The target was the IrrE N-terminal-like domain-containing protein from Brachymonas.

Target sequence: MLADLRAAGFPEPEIQAVRNTPPMWEQLTRFYAQGGRVQAIPAAFSAANGHPSAISFYVPEDPAQRTHSRYSSLAHELGHALFYPEQWNAMDSFGSAEAYARSREMGEAHAWLNQYTLCLEKVGGRSEL

Starting binder sequence: MTKEEKLKKIFKKISDLIEKLQDEFDKAIEKGDEEGVKKAIEKFYEYLEDFREFYKEFYEIMR

Predicted structure:
């Protein structure tokens, strides 16, 4: 797990935040236990993206080109993978635009709320050195 | 308007909103700002209808 975070371009302070925030560590452990992996991708565009078995990060050559917190993005993608894997159901499995939009909205709600929860846990741990 | 042009337009709008949300989370985390984290999620709630509209439009373009 930790080596994959380094390879995905997590700065050491954020790796320590993952280790030292119990709900985050528990979710990452669960994701790996179900066959998930954090990985780097060679894509030119920055993005964390998620899949039930892979959370991928673009690693720019210049660390100053990192656009967003890795910790925050990991929390977002764990929300998809652990709590609403239906996020990845094929579009043609839906009978209407409304049904599709509701499913994707539910997936985003899980992702953003998980990001909120784990970010709050990180900052609320004011004594975690 | 072509399929590609329609997609570019709706992706630009939703990408701008996503970028704003991520920026709010990034700022709050960098400062250790609990209230900032709460305000960031409130922006997601403000954007819910825009997310729903995006997914409906995407479905209609791609179906």
């Amino acid at each position: 797990m930790l080596a994959d975070l380094r390879a995905a371009g997590f700065p050491e302070p954020e790796i320590q935040a993952v280790r030292n925030t119990p709900p985050m560590w528990e979710q990452l452990t669960r994701f790996y236990a179900q066959g998930g992996r954090v990985q780097a991708i060679p894509a030119a565009f920055s993005a964390a993206n998620g899949h039930p078995s892979a959370i991928s990060f673009y690693v720019p050559e210049d660390p100053a080109q990192r656009t967003h917190s890795r910790y925050s993005s990991l929390a977002h993608e764990l929300g998809h993978a652990l709590f609403y894997p239906e996020q990845w159901n094929a579009m043609d499995s839906f009978g209407s635009a409304e049904a599709y939009a509701r499913s994707r909205e539910m997936g985003e709600a899980h992702a953003w709320l998980n990001q909120y929860t784990l970010c709050l846990e990180k900052v609320g741990g004011r004594s975690e050195l | 308007m072509t399929k590609e042009e329609k997609l570019k337009k709706i992706f630009k709008k939703i990408s701008d909103l996503i970028e704003k949300l991520q920026d709010e989370f990034d700022k709050a985390i960098e400062k250790g700002d609990e209230e900032g984290v709460k305000k960031a999620i409130e922006k997601f709630y403000e954007y819910l209808e825009d997310f729903r509209e995006f997914y409906k439009e995407f479905y209609e373009i791609m179906r």

All structures and effects were computed rather than measured, with each effect resting on a structure prediction model's score for the interface.

The first design changed the binder at three places: I29L, I41L and F58E. I29, in the first helix, had rested against the target's C119 and K122. In the second helix, I41 had touched target residues W112, L113 and Y116, and F58 had touched M91 and Y100. The design ranked far lower than the starting binder, which remained the working design. The leucines lost the target's K122 and L113, while E58 hydrogen-bonded to Y100 but left M91. Poorer nonpolar packing was a plausible cause, though no single change could be blamed.

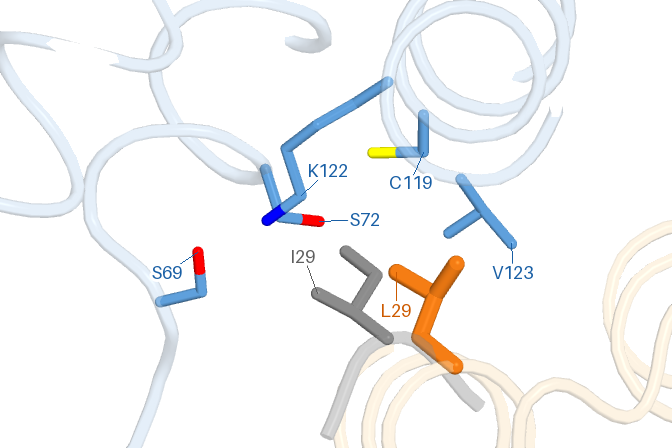
Binder change I29L, with the old side chain in gray, the new one in orange, and target residues including C119 and K122 in blue. Here and below, any dashes link polar atoms that lie close in one sampled model; a bond that most other predictions lack is treated as absent in the text.

Next came A28W, V37F and R52W. A28 had only grazed the target's V123, V37 had nestled against its Y116, C119 and L120, and R52 had formed a salt bridge with its E105. The calculation strongly disfavored the combination. It gave no reliable pose from which to read contacts, but three bulky aromatic groups may have been too much to accommodate.

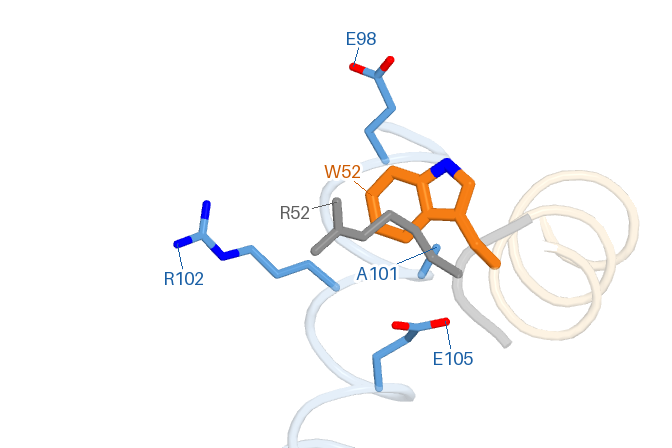
Binder change R52W, with target residues E98, A101, R102 and E105.

I41Y was paired with K56A. The isoleucine had lain against W112, L113 and Y116 of the target, and the lysine had touched its A97 and made a salt bridge with E98. This design was superior by the score and became the working design. Y41 kept the same partners, whereas A56 gave up the salt bridge. Elsewhere, the binder's F44 and F51 gained contact with target E108, and its E19 with target H68. The larger ring at position 41 may have filled the space beside the target's aromatic residues more fully, although the two changes were never separated.

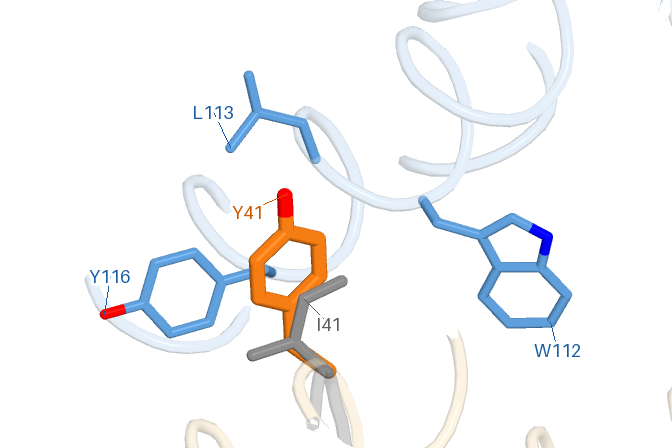
Binder change I41Y beside the target's W112, L113 and Y116.

I29M and Y55F were then made on that background. I29 had contacted the target's C119 and K122, while Y55 had sat among its Y100, A101, R104 and E108, hydrogen-bonding to E108. The ranking was essentially unchanged, and neither change was kept. M29 additionally reached target residues Y71 and V123, and F55 preserved the ring's contacts without the hydrogen bond. This suggested that the ring mattered more than its hydroxyl group.

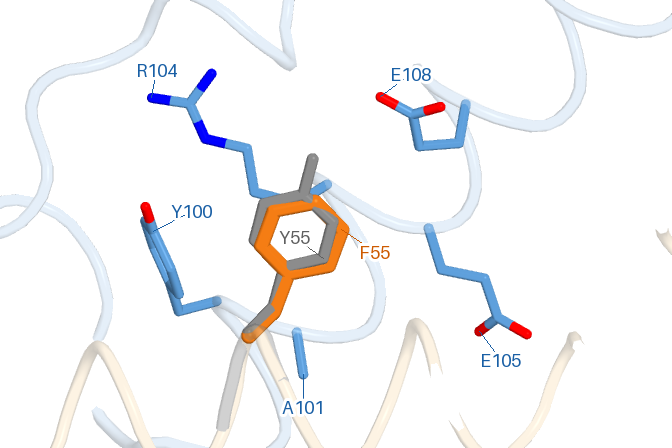
Binder change Y55F among target residues Y100, A101, R104 and E108.

Another design repeated I29M and Y55F and added Q22H, replacing a glutamine that had touched the target's H68 and W112 and hydrogen-bonded to its Q115. It came out about level with the working design and was set aside. M29 and F55 behaved as before, and H22 reproduced the glutamine's contacts. Histidine, like glutamine, can donate and accept hydrogen bonds, which probably let it stand in.

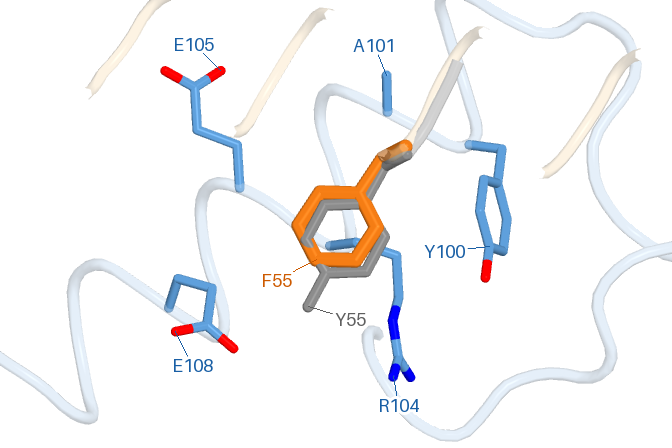
Binder change Y55F in this combination, with the target's Y100, R104 and E108.

Q22N, D33S and L48F followed. Q22 had spanned the target's H68, W112 and Q115, the loop residue D33 had brushed its V123, and L48 had leaned on its E105. The calculation showed no clear preference, so the working design stayed. The shorter N22 lost target W112 but held H68 and the bond to Q115, while S33 and F48 kept their predecessors' contacts. Reaching the tryptophan from position 22 therefore seemed dispensable in this setting.

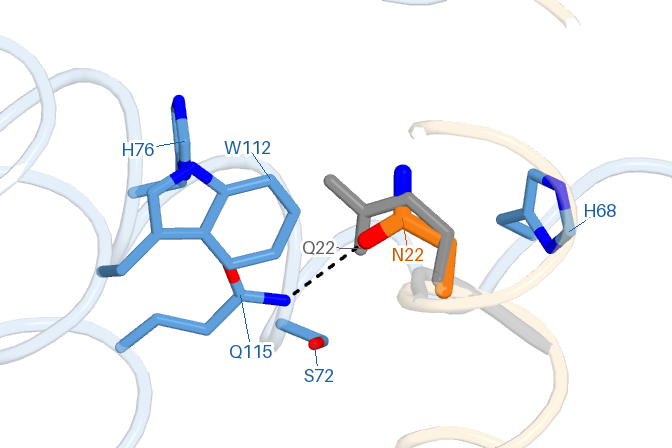
Binder change Q22N, with target residues H68, W112 and Q115.

V37T, L48P and E60D all fell in the binder's second helix. On the target, V37 had met Y116, C119 and L120, L48 had met E105, and E60 had met A97. The result was far inferior by the score, and the binder could not be placed with confidence. Proline was a natural suspect, since it lacks the backbone hydrogen needed in the middle of a helix. Threonine may also have been too polar for the patch that valine had covered.

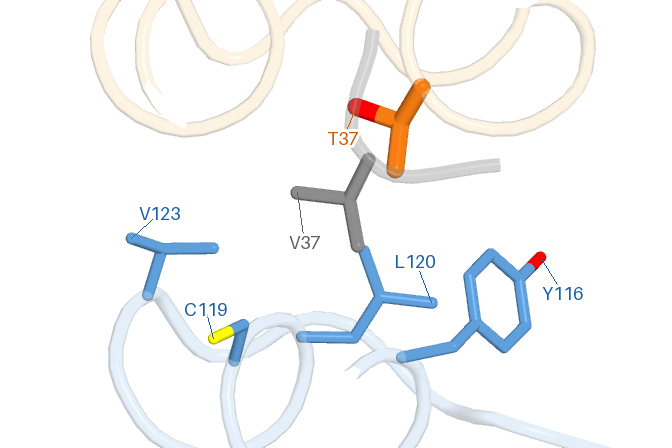
Binder change V37T beside the target's Y116, C119, L120 and V123.

The next design carried F25L, I29E and Y59L. F25 had pressed against target residues W112, Q115, Y116 and C119, and I29 against C119 and K122. Y59 had covered the target's M91, S96, A97 and Y100 and hydrogen-bonded to the backbone of its F94. This set ranked much lower. No dependable pose emerged, but removing two aromatic rings and putting a charge at a nonpolar position could each have contributed.

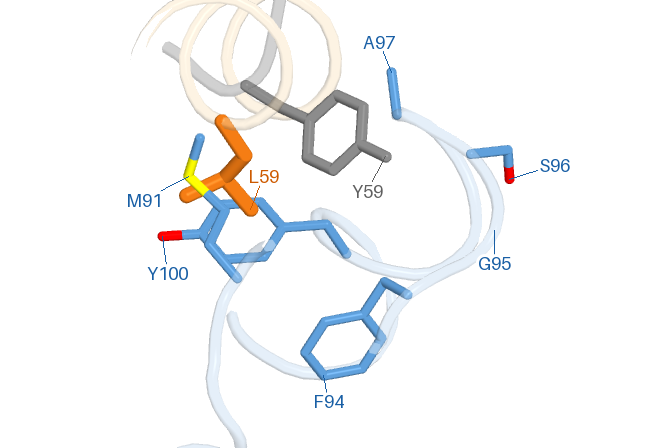
Binder change Y59L, overlaid on the earlier design's pose, with target residues M91, F94, A97 and Y100.

Q22R and R52E altered the binder residues that had hydrogen-bonded to the target's Q115 and paired with its E105, respectively. They were heavily disfavored by the calculation. R22 retained only target H68, E52 made little contact, and the binder's F51 lost the target's E108 and W112. Glutamate at position 52 probably turned an attraction to E105 into repulsion. Losing the bond to Q115, which histidine and asparagine had both preserved, may have added to the cost.

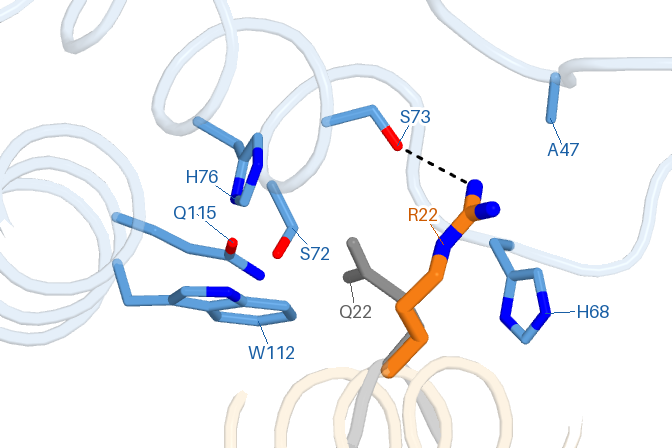
Binder change Q22R, with target residues including H68, W112 and Q115.

E34M was combined with R63Y. E34 had lain against the target's L120 and V123, and R63, at the binder's end, had scarcely reached its M91. The design ranked lower. M34 kept the same neighbors and Y63 settled against target residues M91 and D92, but the binder's Y59 lost its hydrogen bond to target F94. The added contact at the terminus may have come at the expense of a more useful one nearby.

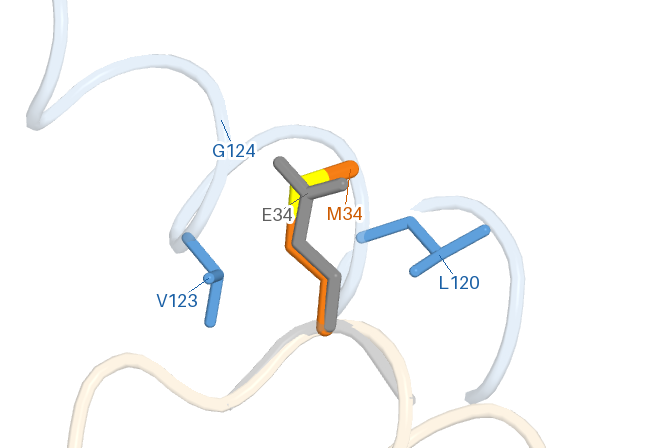
Binder change E34M near the target's L120, V123 and G124.

F25H, E34Y and Y55R came next. F25 had occupied the target surface around W112 and Y116, E34 had touched its L120 and V123, and Y55 had fitted against its Y100, A101, R104 and E108. By the score, this design was greatly inferior, and its placement was uncertain. More polar side chains at positions 25 and 55 may have spoiled the packing, with arginine also bringing a positive charge toward the target's R104.

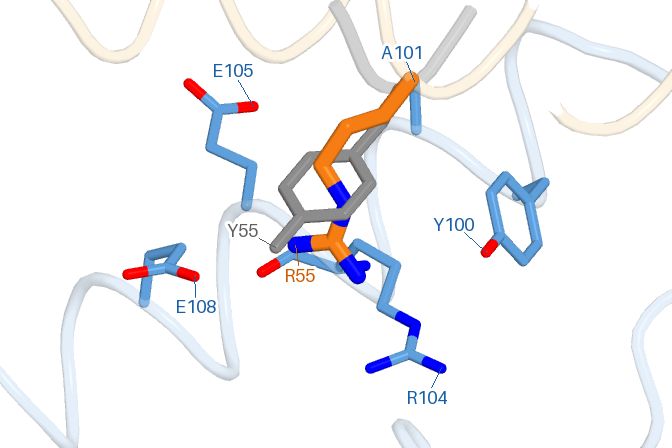
Binder change Y55R, superimposed on the earlier design's pose, with target residues Y100, R104 and E108.

A further design joined E34P and V37L to Y55F. E34 had contacted the target's L120 and V123, V37 its Y116, C119 and L120, and Y55 had supplied a hydrogen bond to its E108. The calculation favored this set, and all three changes entered the working design. L37 extended to target V123, P34 made only faint contact, and F55 kept the ring's partners without the hydrogen bond. Some packing was lost elsewhere, including that of binder F25 on target C119 and binder I29 on target K122. Leucine may have covered the nonpolar patch better, and proline is often comfortable at the start of a helix, where position 34 lay. Y55F had appeared earlier without a gain, but no change here was tested alone.

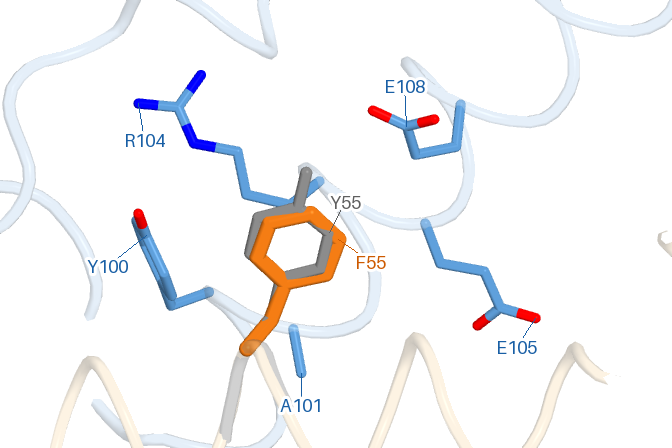
Binder change Y55F, shown with the target's Y100, A101, R104, E105 and E108.

D26W, A56F and M62F were introduced into the new working design. D26 had hydrogen-bonded to the target's H68 and the backbone of its S69, A56 had skimmed its A97 and A101, and M62 had rested on its M91. The design ranked far lower. W26 lay against target residues R66, H68 and S69 without either hydrogen bond, F56 reached A97 and E98, and F62 hardly met M91. The binder's E19 also lost its bond to target H68. Added bulk apparently did not make up for the lost polar pairings.

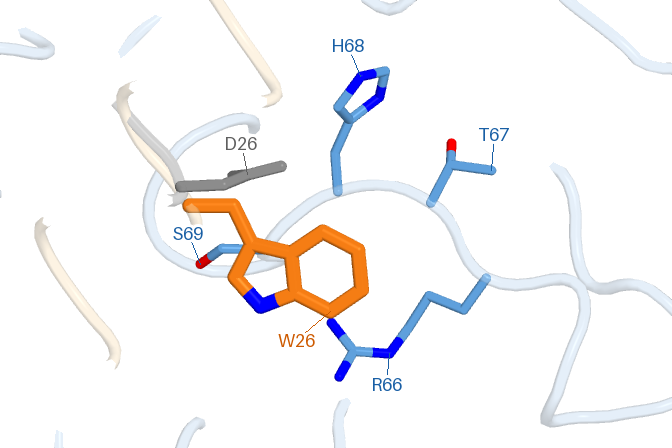
Binder change D26W beside target residues R66, T67, H68 and S69.

E19F and Y59H replaced a glutamate that had hydrogen-bonded to the target's H68 and the tyrosine that had reached the backbone of its F94. This pair proved much inferior by the score. F19 merely touched H68, and H59 kept target M91, A97 and Y100 but lost S96 and the backbone bond. The binder's D26 also stopped hydrogen-bonding to H68, so the decline probably reflected polar losses at two separate sites.

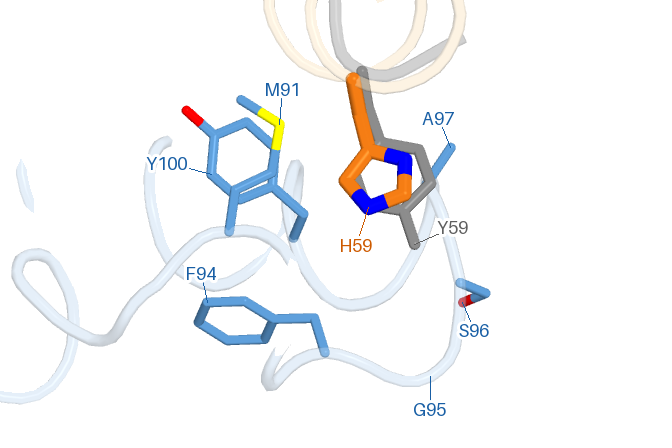
Binder change Y59H, with the target's M91, F94, S96, A97 and Y100.

Then D26N and Y59V were tried with the reversion Y41I. On the target, D26 had bonded to H68 and S69, Y41 had touched W112, L113 and Y116, and Y59 had filled the site around M91 and Y100. The calculation disfavored the design by a wide margin and produced no trustworthy pose. Isoleucine at position 41 had been compatible with a defined pose at the start, which cast more suspicion on the small valine or the loss of aspartate's charge.

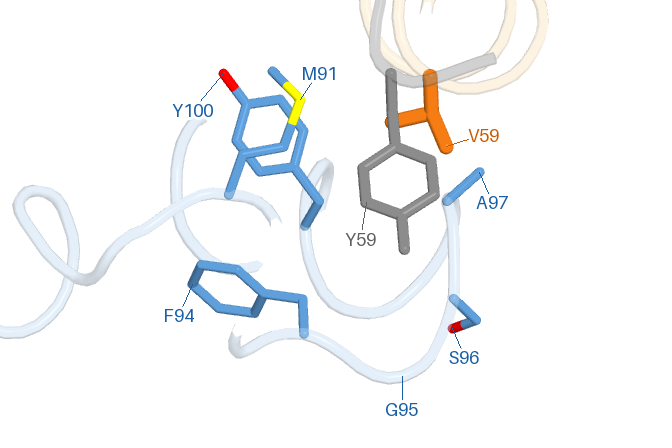
Binder change Y59V, laid over the earlier design's pose, with target residues M91, F94 and Y100.

F55Y, another reversion, was accompanied by R63G. F55 had contacted the target's Y100, A101, R104 and E108, while R63 had no consistent partner. This design ranked lower than the working design. Y55 regained its hydrogen bond to target E108, and G63 lightly brushed target M91, so the contacts did not explain the decline. An extra hydrogen bond was evidently no guarantee of a higher rank.

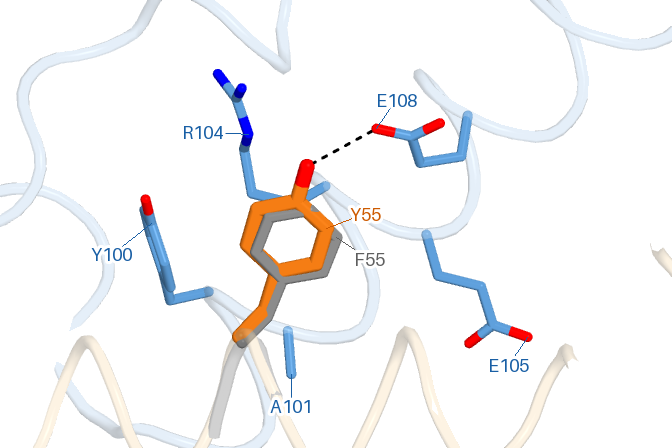
Binder change F55Y among the target's Y100, A101, R104 and E108.

E19T, F25M and D26I all lay in the binder's first helix. E19 and D26 had both hydrogen-bonded to target H68, D26 also to S69, and F25 had touched the target's W112, Q115 and Y116. The score placed this design far lower. M25 kept those partners, but T19 had no lasting contact and I26 touched H68 without hydrogen bonding. The binder's L37 also lost target V123, and its Y59 lost the bond to target F94. Stripping the polar partners from H68 and S69 was a likely contributor.

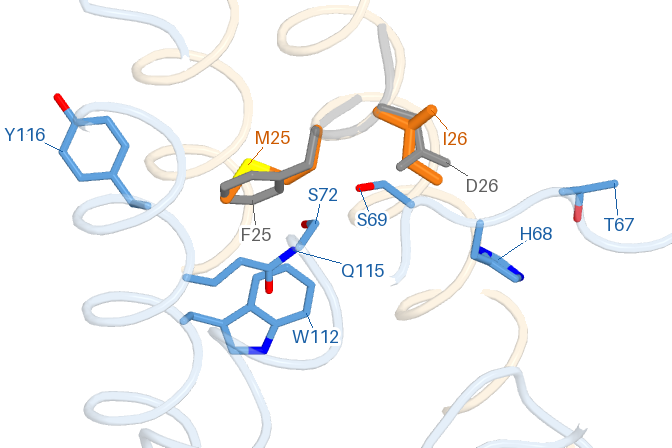
Binder changes F25M and D26I, with target residues H68, S69, W112, Q115 and Y116.

In the second helix, R52Y, F55E and Y59N replaced the arginine paired with target E105 and two rings that had lain against target Y100. They were strongly disfavored by the calculation, which left the binding arrangement unresolved. Losing the salt bridge and both rings probably removed much of the support there, and E55 may have been repelled by the target's E108.

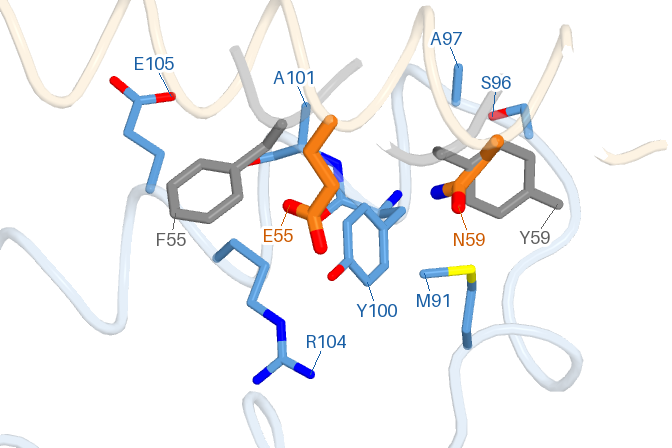
Binder changes F55E and Y59N, placed on the earlier design's pose, with target residues M91, A97, Y100 and R104.

D50L was tested with F58E. D50 had made no regular contact with the target, whereas F58 had rested on its M91 and Y100. The design was far inferior by the score. L50 still had no steady partner, and E58 gained a hydrogen bond to target Y100 and a salt bridge with target R104 but lost M91. Both designs containing F58E fell sharply, suggesting that new polar bonds could not replace the ring's nonpolar packing, though each also carried other changes.

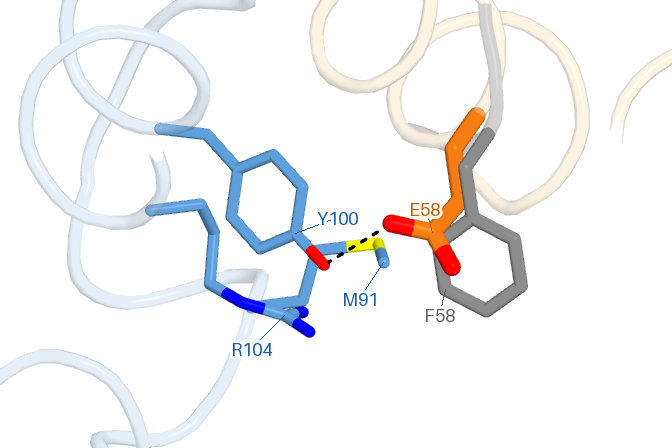
Binder change F58E beside the target's M91, Y100 and R104.

The best design overall carried E34P, V37L, I41Y, Y55F and K56A. It ranked far higher than the starting binder, and its interface was predicted with confidence.

Final binder sequence: MTKEEKLKKIFKKISDLIEKLQDEFDKAIEKGDPEGLKKAYEKFYEYLEDFREFFAEFYEIMR

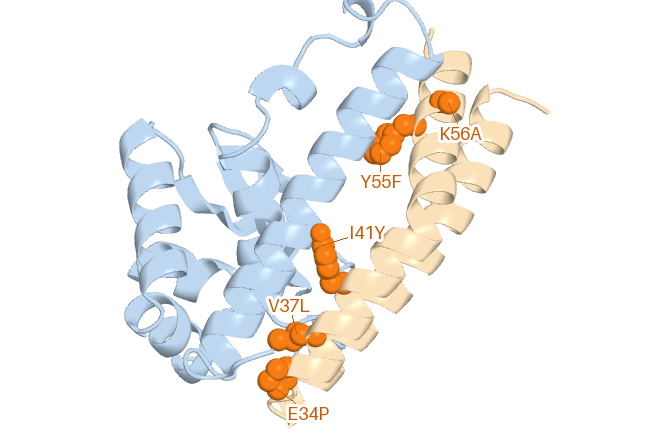
The whole final complex, with the target in pale blue, the binder in pale orange, and side chains that differ from the start as orange spheres.

Taken together, the predictions favored a binder with a long aromatic and aliphatic face supported by a few polar pairings. Against the target helix running through W112, Y116 and L120, they favored F25 and Y41 with a medium-sized nonpolar residue, leucine, at position 37. The binder's L21, F44 and F51 also met target W112 but were never varied. Around the target's M91 and Y100, the preferred binder residues were the aromatic F55, F58 and Y59, with tyrosine at 59 offering both packing and a hydrogen bond to the target's F94 backbone.

Among polar binder positions, the predictions favored the acidic E19 and D26 beside target H68, a hydrogen-bonding partner for target Q115 at position 22 (glutamine, histidine or asparagine), and the positive R52 opposite target E105. The salt bridge from binder position 56 and the hydroxyl at 55 appeared dispensable.

The calculation disfavored designs that put charged or smaller side chains in place of the rings at 25, 55, 58 and 59, nonpolar ones at 19 and 26, or an acid at 52. Proline appeared in a favored design at the start of the second helix and in a strongly disfavored one at its middle. Because every design combined several changes, these preferences remained inferences about predicted binding.